# Redesigning a nanobody against the copper chaperone CopZ, one step at a time

The target is CopZ, a copper chaperone from an unclassified *Sarcina*. The binder is a nanobody, and residues in both chains are numbered sequentially from the first one shown.

Target sequence: MYKVLLKIDGMSCSMCEAHMNDTIRSRYSVNKLKSSFKKGTTEFLVQEAPSEEDLRALIDPTGYRLISCSVEKEGNEEKPRASLFGFLKR

Starting binder: EVQLVESGGGLVQAGGSLGLSCSASGLTASKWENGWYRQAPGKQREFVARISSNGITNYADTVKGRFTISRDNAKNTVYLQMNSLKPEDTAVYYCSSFGAGRGYYWGQGTLVTVSS

Here is the predicted structure of the unmutated complex.
């Protein structure tokens, strides 16, 4: 999975957050989707890394502005040897 | 006061067509983003279509080529033309209107049932 962090200009209230979330879901199947107008960010998990071009095409018509896009591969931790009790929680 | 009122829902056989309308009052639809969403029993609400204030349209992959969103500015009304309907299109359809800094509004919904 990929963790995507978008920096967004133009979200000014909680209704903008809800709308941004709906906009993302309209194009991508995502997990842990959260938008914050106070931070000016939207973040989510997705199976395929989105291109910045696709994200701009999705967001620009809304009147918000995509400032930057950060995509990081969200791996599970490597099969860890953290403790004997790790296998009980896994 | 903003109101969105959907109409045109009903029972239709698979392969058929149905046109939905969303009459807006308290806002000028052409200055807002307008959308259609649907919610099937036991499922989360999902995106169907939207039209931006600039007239740019987007569709869910599941409806592309079958559904068309449009807007009649003189009537302040948003439409969803649904063709080649399938039983999986059965849902309550909601229209929405969004304007950044202005609001995010929803209609009451209209039921569409597609029988096989």
């Amino acid at each position: 999975m990929y963790k995507v962090l978008l920096k967004i200009d133009g979200m000014s209230c909680s209704m903008c957050e809800a709308h941004m979330n709906d906009t993302i879901r309209s194009r991508y199947s995502v997990n842990k989707l959260k938008s914050s107008f106070k931070k000016g960010t939207t973040e989510f998990l997705v199976q395929e890394a989105p291109s910045e071009e696709d994200l701009r095409a999705l967001i620009d018509p809304t009147g918000y502005r995509l400032i930057s896009c950060s995509v990081e591969k969200e791996g599970n931790e490597e099969k860890p040897r953290a403790s004997l009790f790790g296998f009980l929680k896994r | 006061e903003v109101q969105l009122v959907e109409s045109g829902g009903g029972l239709v056989q698979a392969g058929g067509s149905l046109g939905l309308s969303c009459s807006a009052s308290g806002l000028t639809a052409s200055k807002w983003e307008n959308g259609w969403y649907r919610q099937a029993p036991g499922k989360q609400r999902e995106f169907v279509a939207r039209i931006s204030s600039n007239g740019i349209t987007n569709y869910a992959d599941t409806v592309k080529g079958r559904f068309t969103i449009s807007r009649d500015n003189a009537k302040n009304t948003v439409y969803l033309q649904m063709n080649s309907l399938k039983p999986e299109d059965t849902a309550v359809y909601y229209c929405s209107s969004f304007g950044a800094g202005r609001g995010y509004y929803w209609g009451q919904g209209t039921l569409v049932t597609v029988s096989s």

Every structure and outcome below comes from a model's computed view of the interface, not from a lab measurement.

## Step 1: F98D/G101D/G103L

Consider F98D/G101D/G103L, three changes in CDR3 of the starting design, which served as the first template. Relative to it, the predicted affinity was far lower, and the template stayed as it was. F98 had packed against the target's C16, H19 and Y64, while G101 lay lightly against S12 and C16, and G103 against M15. With the changes, the model could no longer place the binder with confidence, so no new contacts can be read. A likely factor is that aspartate puts a charge where an aromatic ring had been packed, though the three changes were not tested apart.

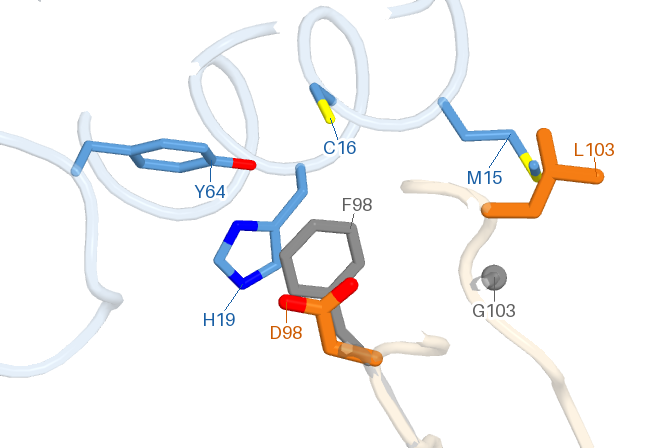
Close-up of F98D and G103L, with old side chains in gray, new ones in orange and target residues M15, C16, H19 and Y64 in blue. Dashes in these pictures mark polar contacts in a single prediction; the discussion ignores those that don't recur across predictions.

## Step 2: E33H/S52M/G103F

In this binder, E33H/S52M/G103F, one change in each CDR, sharply reduced predicted binding. The template was kept. E33 in CDR1 had hydrogen-bonded to the target's H19 and packed against it, S52 in CDR2 had packed on P61, and G103 had only brushed M15. The variant gave no dependable pose. E33H may have hurt by replacing an acid beside H19 with a second histidine, which loses the negative charge there. The shares of the other two changes are unknown.

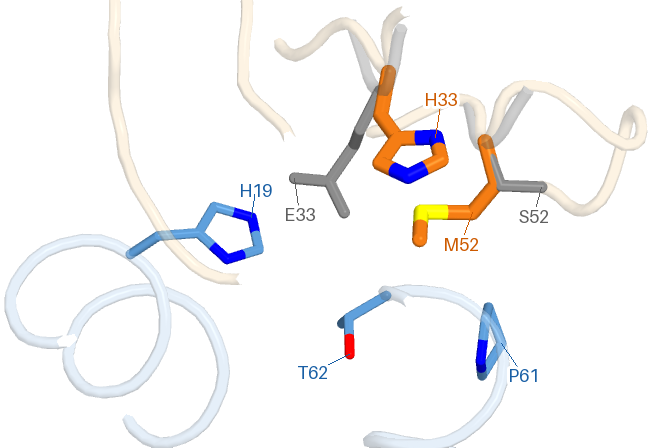
Close-up of E33H and S52M, modelled onto the template's pose, near target residues H19, P61 and T62.

## Step 3: F98R/G101P/Y104D

Should the binder carry F98R/G101P/Y104D, its affinity for the target was predicted to fall steeply, so none of these CDR3 changes was kept. Y104 had been a busy residue, packing on the target's M15, A18, H19 and D22 and hydrogen-bonding to D22. F98 had covered C16, H19 and Y64. Neither set of contacts could be traced in the variant, whose placement was uncertain. Y104D probably contributed, since it sets one acid near another, D22, and gives up the aromatic ring. The trio cannot be untangled further.

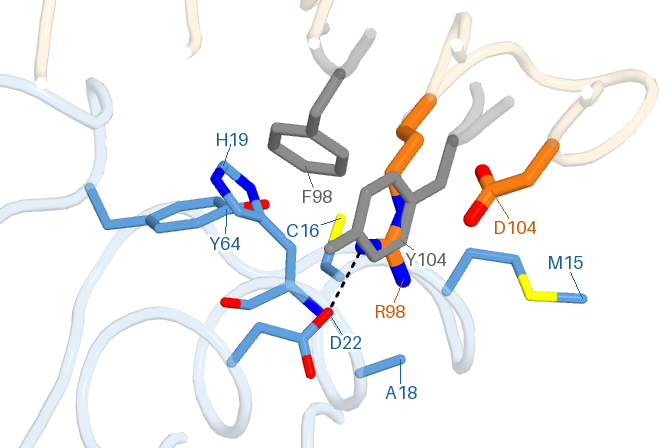
Close-up of F98R and Y104D near target residues M15, C16, A18, H19, D22 and Y64.

## Step 4: N58D/A100I

Consider N58D/A100I, one change in CDR2 and one in CDR3. Relative to the template, the predicted affinity was far higher, and both changes were carried forward. N58 had made no steady contact with the target; D58 formed a salt bridge with R27. A100 had lightly touched Y64; I100 packed against both G63 and Y64. The gains fit simple chemistry: an acid paired with a base, and a larger greasy side chain covering more surface. Which of the two mattered more was not tested.

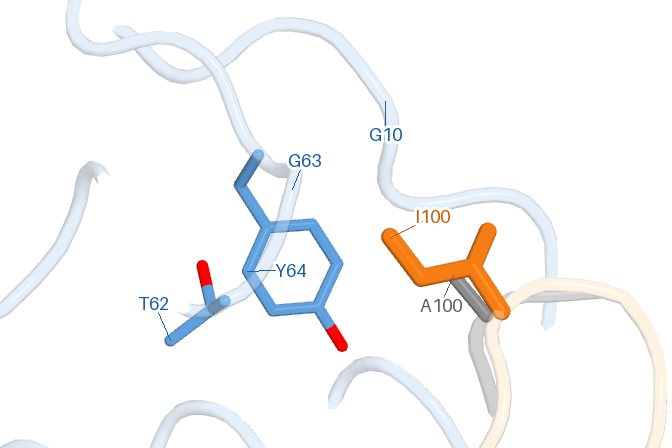
Close-up of A100I near target residues G10, T62, G63 and Y64.

## Step 5: A29V/S52Y/R102S

In this binder, now carrying D58 and I100, A29V/S52Y/R102S improved predicted binding, and all three changes joined the template. The visible difference was in CDR2. S52 had only grazed the target's P61, whereas Y52 packed on P61 and T62. I56, also in CDR2, lost its packing on P61 in the process. Positions 29 and 102 had no steady target contact before or after. The broad ring of tyrosine, well suited to lying against proline, is the likeliest source of the gain, but the contacts cannot rule out help from the other two.

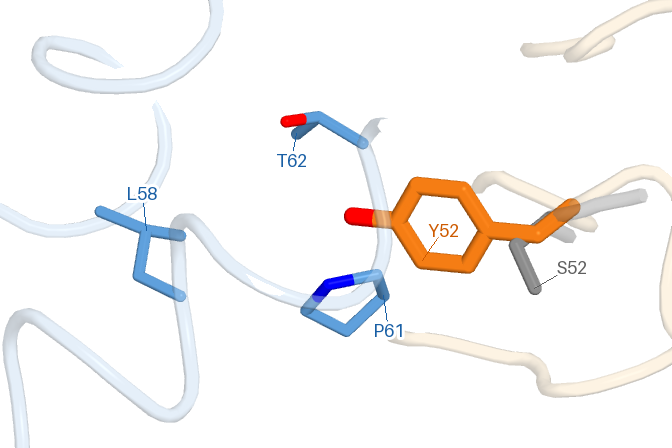
Close-up of S52Y near target residues L58, P61 and T62.

## Step 6: R50Q/G103F

Should the binder carry R50Q/G103F, its affinity was predicted to fall by a large margin, and the template did not change. R50 in CDR2 had hydrogen-bonded to the target's S26, despite sitting close to R27, which has the same charge. G103 in CDR3 had just reached M15. The variant had no reliable pose. Removing R50's charge might have been expected to ease the tension with R27, yet no benefit appeared. One possible reason is that phenylalanine is too bulky for the spot glycine occupied beside M15.

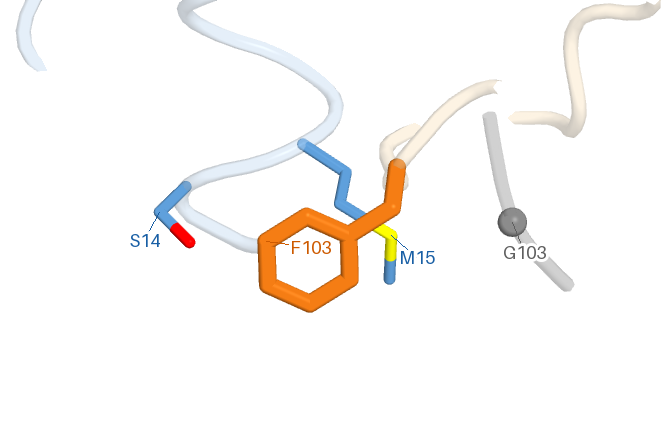
Close-up of G103F, modelled onto the template's pose, near target residues S14 and M15.

## Step 7: R50Y/Y52F/G101P

Consider R50Y/Y52F/G101P, two changes in CDR2 and one in CDR3. Relative to the template, the predicted affinity was far lower, and the changes were dropped. R50 had held its hydrogen bond to the target's S26, Y52 had packed on P61 and T62, and G101 had lain lightly against S12. The model lost confidence in the whole arrangement. Y52F removes only a hydroxyl, so it seems an unlikely sole cause. G101P may matter more, because proline stiffens a loop where glycine is flexible.

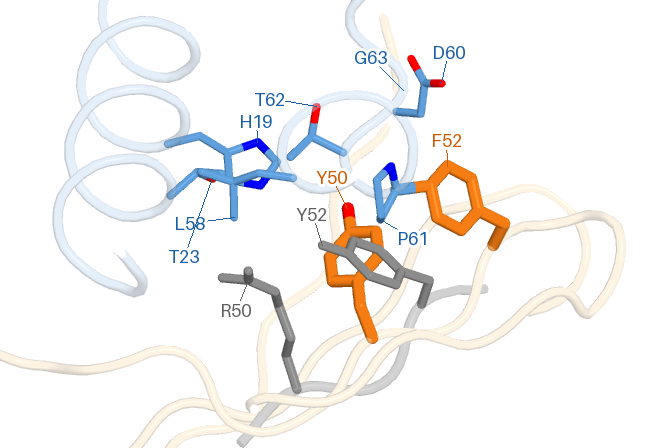
Close-up of R50Y and Y52F near target residues H19, T23, L58, D60, P61, T62 and G63.

## Step 8: Y52I/I100V

In this binder, Y52I/I100V greatly reduced predicted binding, leaving the template in place. Y52 had packed on the target's P61 and T62, and I100 on G63 and Y64. Both replacements are hydrophobic, but both are smaller, and isoleucine has no aromatic ring. Less coverage of this neighboring patch is a plausible reason for a loss. It does not obviously account for one so large, with the pose itself no longer trusted.

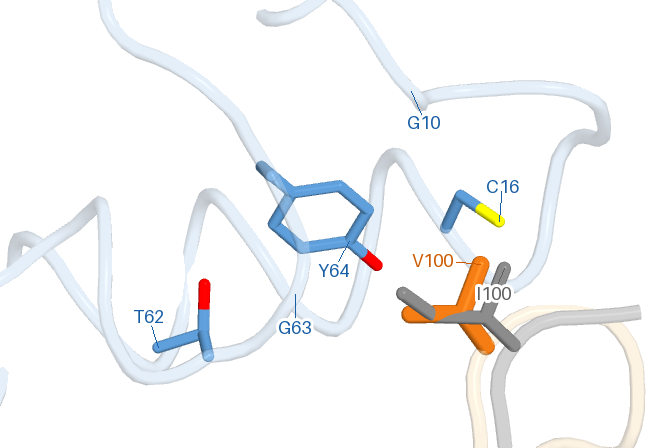
Close-up of I100V near target residues G10, C16, T62, G63 and Y64.

## Step 9: R50K/Y52H/D58S

Should the binder carry R50K/Y52H/D58S, all in CDR2, its affinity was predicted to fall, though the pose stayed readable. The template was retained. K50 only skimmed the target's T23 and S26, where R50 had hydrogen-bonded to S26. H52 still packed on P61 and T62, and I56 regained its packing on P61. D58 had been in a salt bridge with R27, but S58 made no steady contact. Serine has no charge to offer R27, so that lost pairing probably contributed, alongside the weaker hold at position 50.

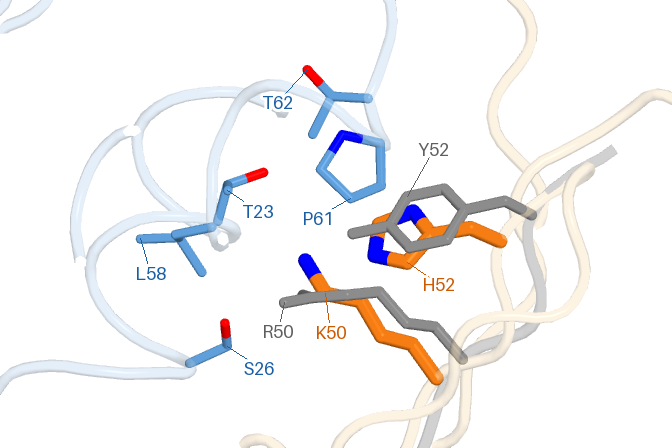
Close-up of R50K and Y52H near target residues T23, S26, L58, P61 and T62.

## Step 10: W32N/N34M/Y52S

Consider W32N/N34M/Y52S, two changes in CDR1 and one in CDR2. Relative to the template, the predicted affinity was lower, and nothing was carried forward. Y52 had packed on the target's P61 and T62; S52 merely touched P61. I56 packed on P61 again, which evidently did not make up the difference. The small serine probably covers too little surface. Positions 32 and 34 had no steady target contact in either version, so any effect of theirs is not explained by the contacts.

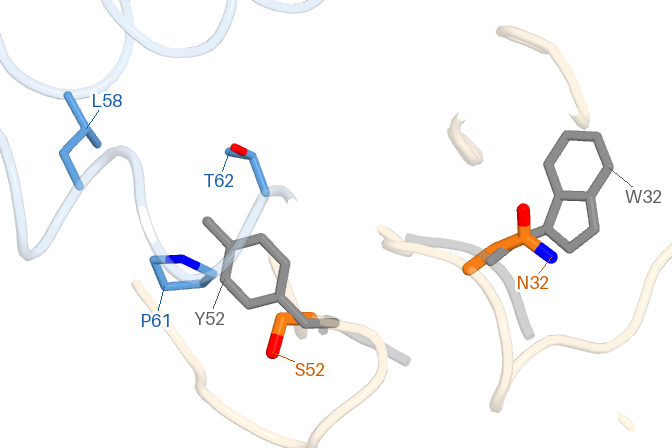
Close-up of W32N and Y52S near target residues L58, P61 and T62.

## Step 11: Y52M/Y104H

In this binder, Y52M/Y104H cut predicted binding severely, and the template stood. Y52 had packed on the target's P61 and T62. Y104 had packed on M15, A18, H19 and D22, with a hydrogen bond to D22. No trustworthy pose remained to show what replaced those contacts. Histidine is polar and aromatic like tyrosine, but smaller, so it may not span the same patch. Methionine's part in the loss is unresolved.

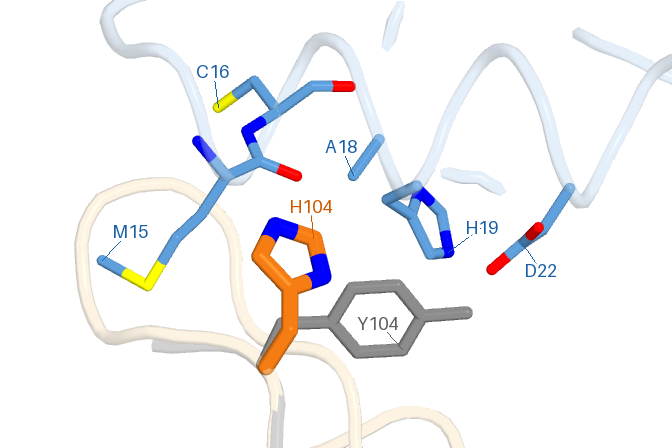
Close-up of Y104H, modelled onto the template's pose, near target residues M15, C16, A18, H19 and D22.

## Step 12: N54S/T57I/G99S

Should the binder carry N54S/T57I/G99S, its affinity was predicted to rise, and all three changes entered the template. None of these positions, two in CDR2 and one in CDR3, had a steady target contact before or after. The one recorded difference was at I56, next to position 57, which packed on the target's P61 once more while Y52 kept its place. That may have helped, but the same contact had returned in steps 9 and 10 without a gain, so the improvement is largely unexplained.

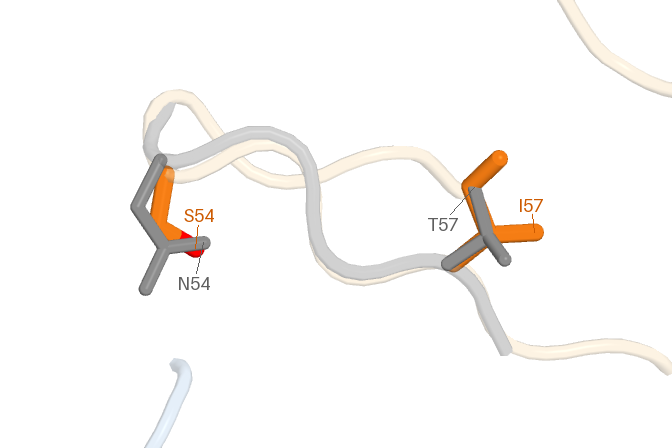
Close-up of N54S and T57I, with no target residue close enough to be drawn.

## Step 13: E33Y/F98Y/I100V

Consider E33Y/F98Y/I100V, one change in CDR1 and two in CDR3. Relative to the template, the predicted affinity was far lower, and the template was unchanged. E33 had hydrogen-bonded to and packed on the target's H19, F98 had packed on C16, H19 and Y64, and I100 on G63 and Y64. Confidence in the pose disappeared. F98Y keeps the ring and I100V keeps a greasy side chain, so E33Y, which removes the acid beside H19, is a reasonable suspect, though not a proven one.

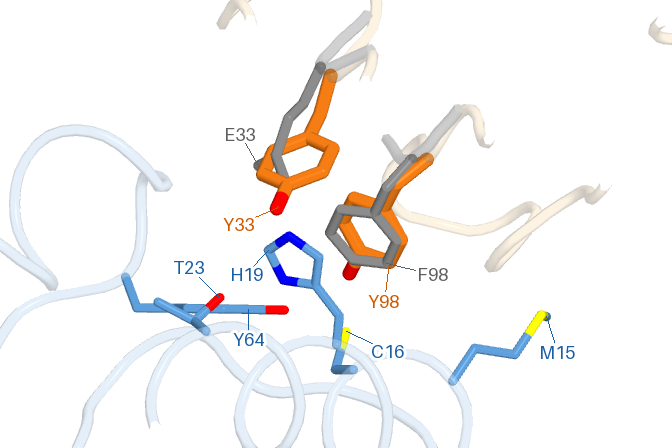
Close-up of E33Y and F98Y, modelled onto the template's pose, near target residues M15, C16, H19, T23 and Y64.

## Step 14: Y52S/S99G

In this binder, Y52S/S99G reduced predicted binding, and neither change was kept. Both restored the residue of the starting design. S52 still packed on the target's P61 but lost T62, which Y52 had also covered. Position 99 made no steady target contact either way. The shorter side chain's smaller reach is the simplest explanation, and it agrees with step 10, although S99G could have added something the contacts do not show.

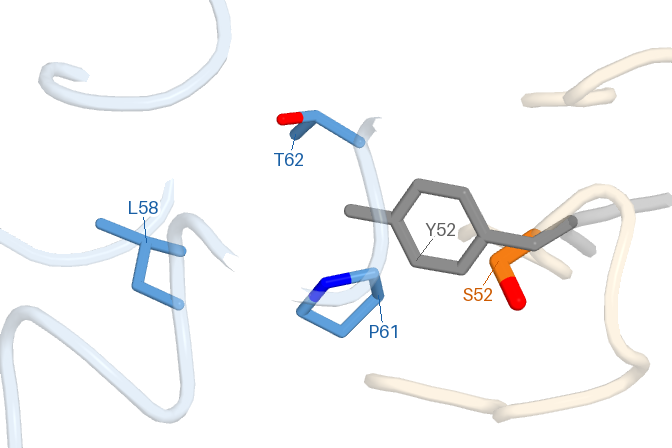
Close-up of Y52S near target residues L58, P61 and T62.

## Step 15: E33A/R50Y/Y104L

Should the binder carry E33A/R50Y/Y104L, its affinity was predicted to drop drastically, so the template remained. The changes struck three polar contacts at once: E33 with the target's H19, R50 with S26, and Y104 with D22. The model offered no firm pose in return. Alanine and leucine have side chains that cannot hydrogen-bond, which probably cost the binder its links to H19 and D22. How the loss divides among the three is unknown.

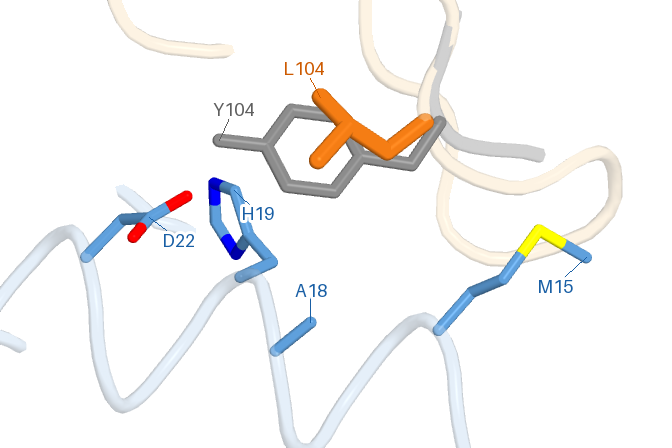
Close-up of Y104L, modelled onto the template's pose, near target residues M15, A18, H19 and D22.

## Step 16: F98L/G103F

Consider F98L/G103F, both in CDR3. Relative to the template, the predicted affinity was far lower, and both changes were discarded. F98 had packed on the target's C16, H19 and Y64, and G103 had lightly met M15. The variant could not be placed with confidence. Leucine is greasy but lacks the flat ring, so it may be a poor stand-in for phenylalanine here, while added bulk at position 103 again coincided with a collapse.

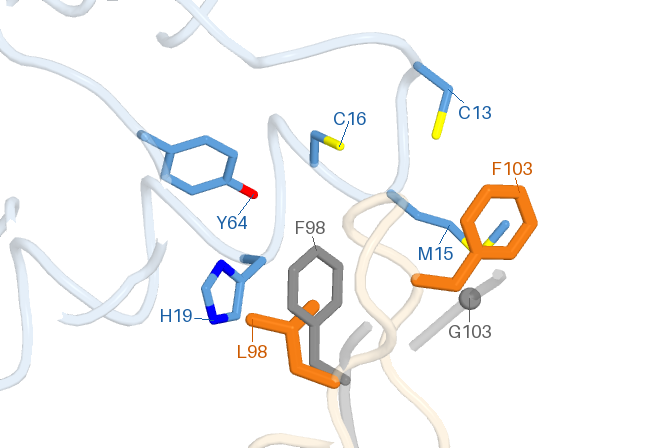
Close-up of F98L and G103F, modelled onto the template's pose, near target residues C13, M15, C16, H19 and Y64.

## The final design

The best design overall was the template set at step 12. It carries A29V/S52Y/N54S/T57I/N58D/G99S/A100I/R102S, and its predicted affinity is far above that of the starting binder.

Final binder: EVQLVESGGGLVQAGGSLGLSCSASGLTVSKWENGWYRQAPGKQREFVARIYSSGIIDYADTVKGRFTISRDNAKNTVYLQMNSLKPEDTAVYYCSSFSIGSGYYWGQGTLVTVSS

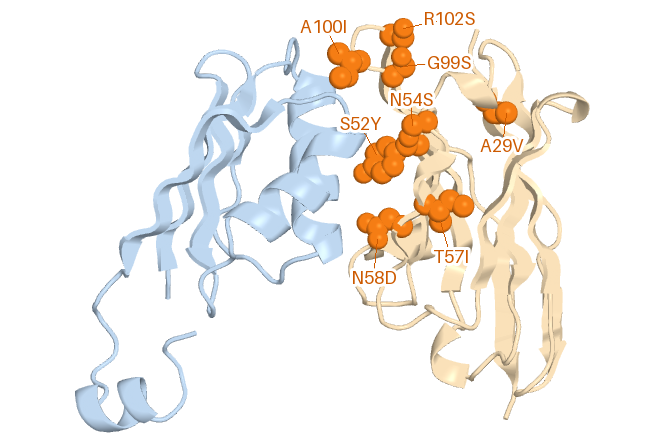
The whole final complex, with the target in pale blue, the binder in pale orange and the side chains that differ from the start as orange spheres.

## What this target wants from a binder

The predictions favor a CDR3 that keeps F98 and Y104. F98 covers the target's C16, H19 and Y64, and aspartate, arginine, tyrosine and leucine all appeared there in failed combinations. Y104 spans M15 to D22 with both a ring and a hydrogen bond; aspartate, histidine and leucine fared no better. Beside them, position 100 favors isoleucine against G63 and Y64, with valine present in two large losses. Glycine looks safest at 101 and 103, where every tested replacement coincided with a collapse.

In CDR1, an acid at position 33 suits H19. In CDR2, the predictions favor arginine at 50 to reach S26, aspartate at 58 to pair with R27, and tyrosine at 52 to cover P61 and T62. Serine at 52 came with milder losses, while methionine, isoleucine and phenylalanine appeared only in steep ones.

Nearly all of these changes were tested in company, so these are leanings, not isolated effects. The safest reading is to preserve the F98, Y104, E33 and R50 contacts, add charge only where the target offers its opposite, and build greasy or aromatic surface around P61 to Y64.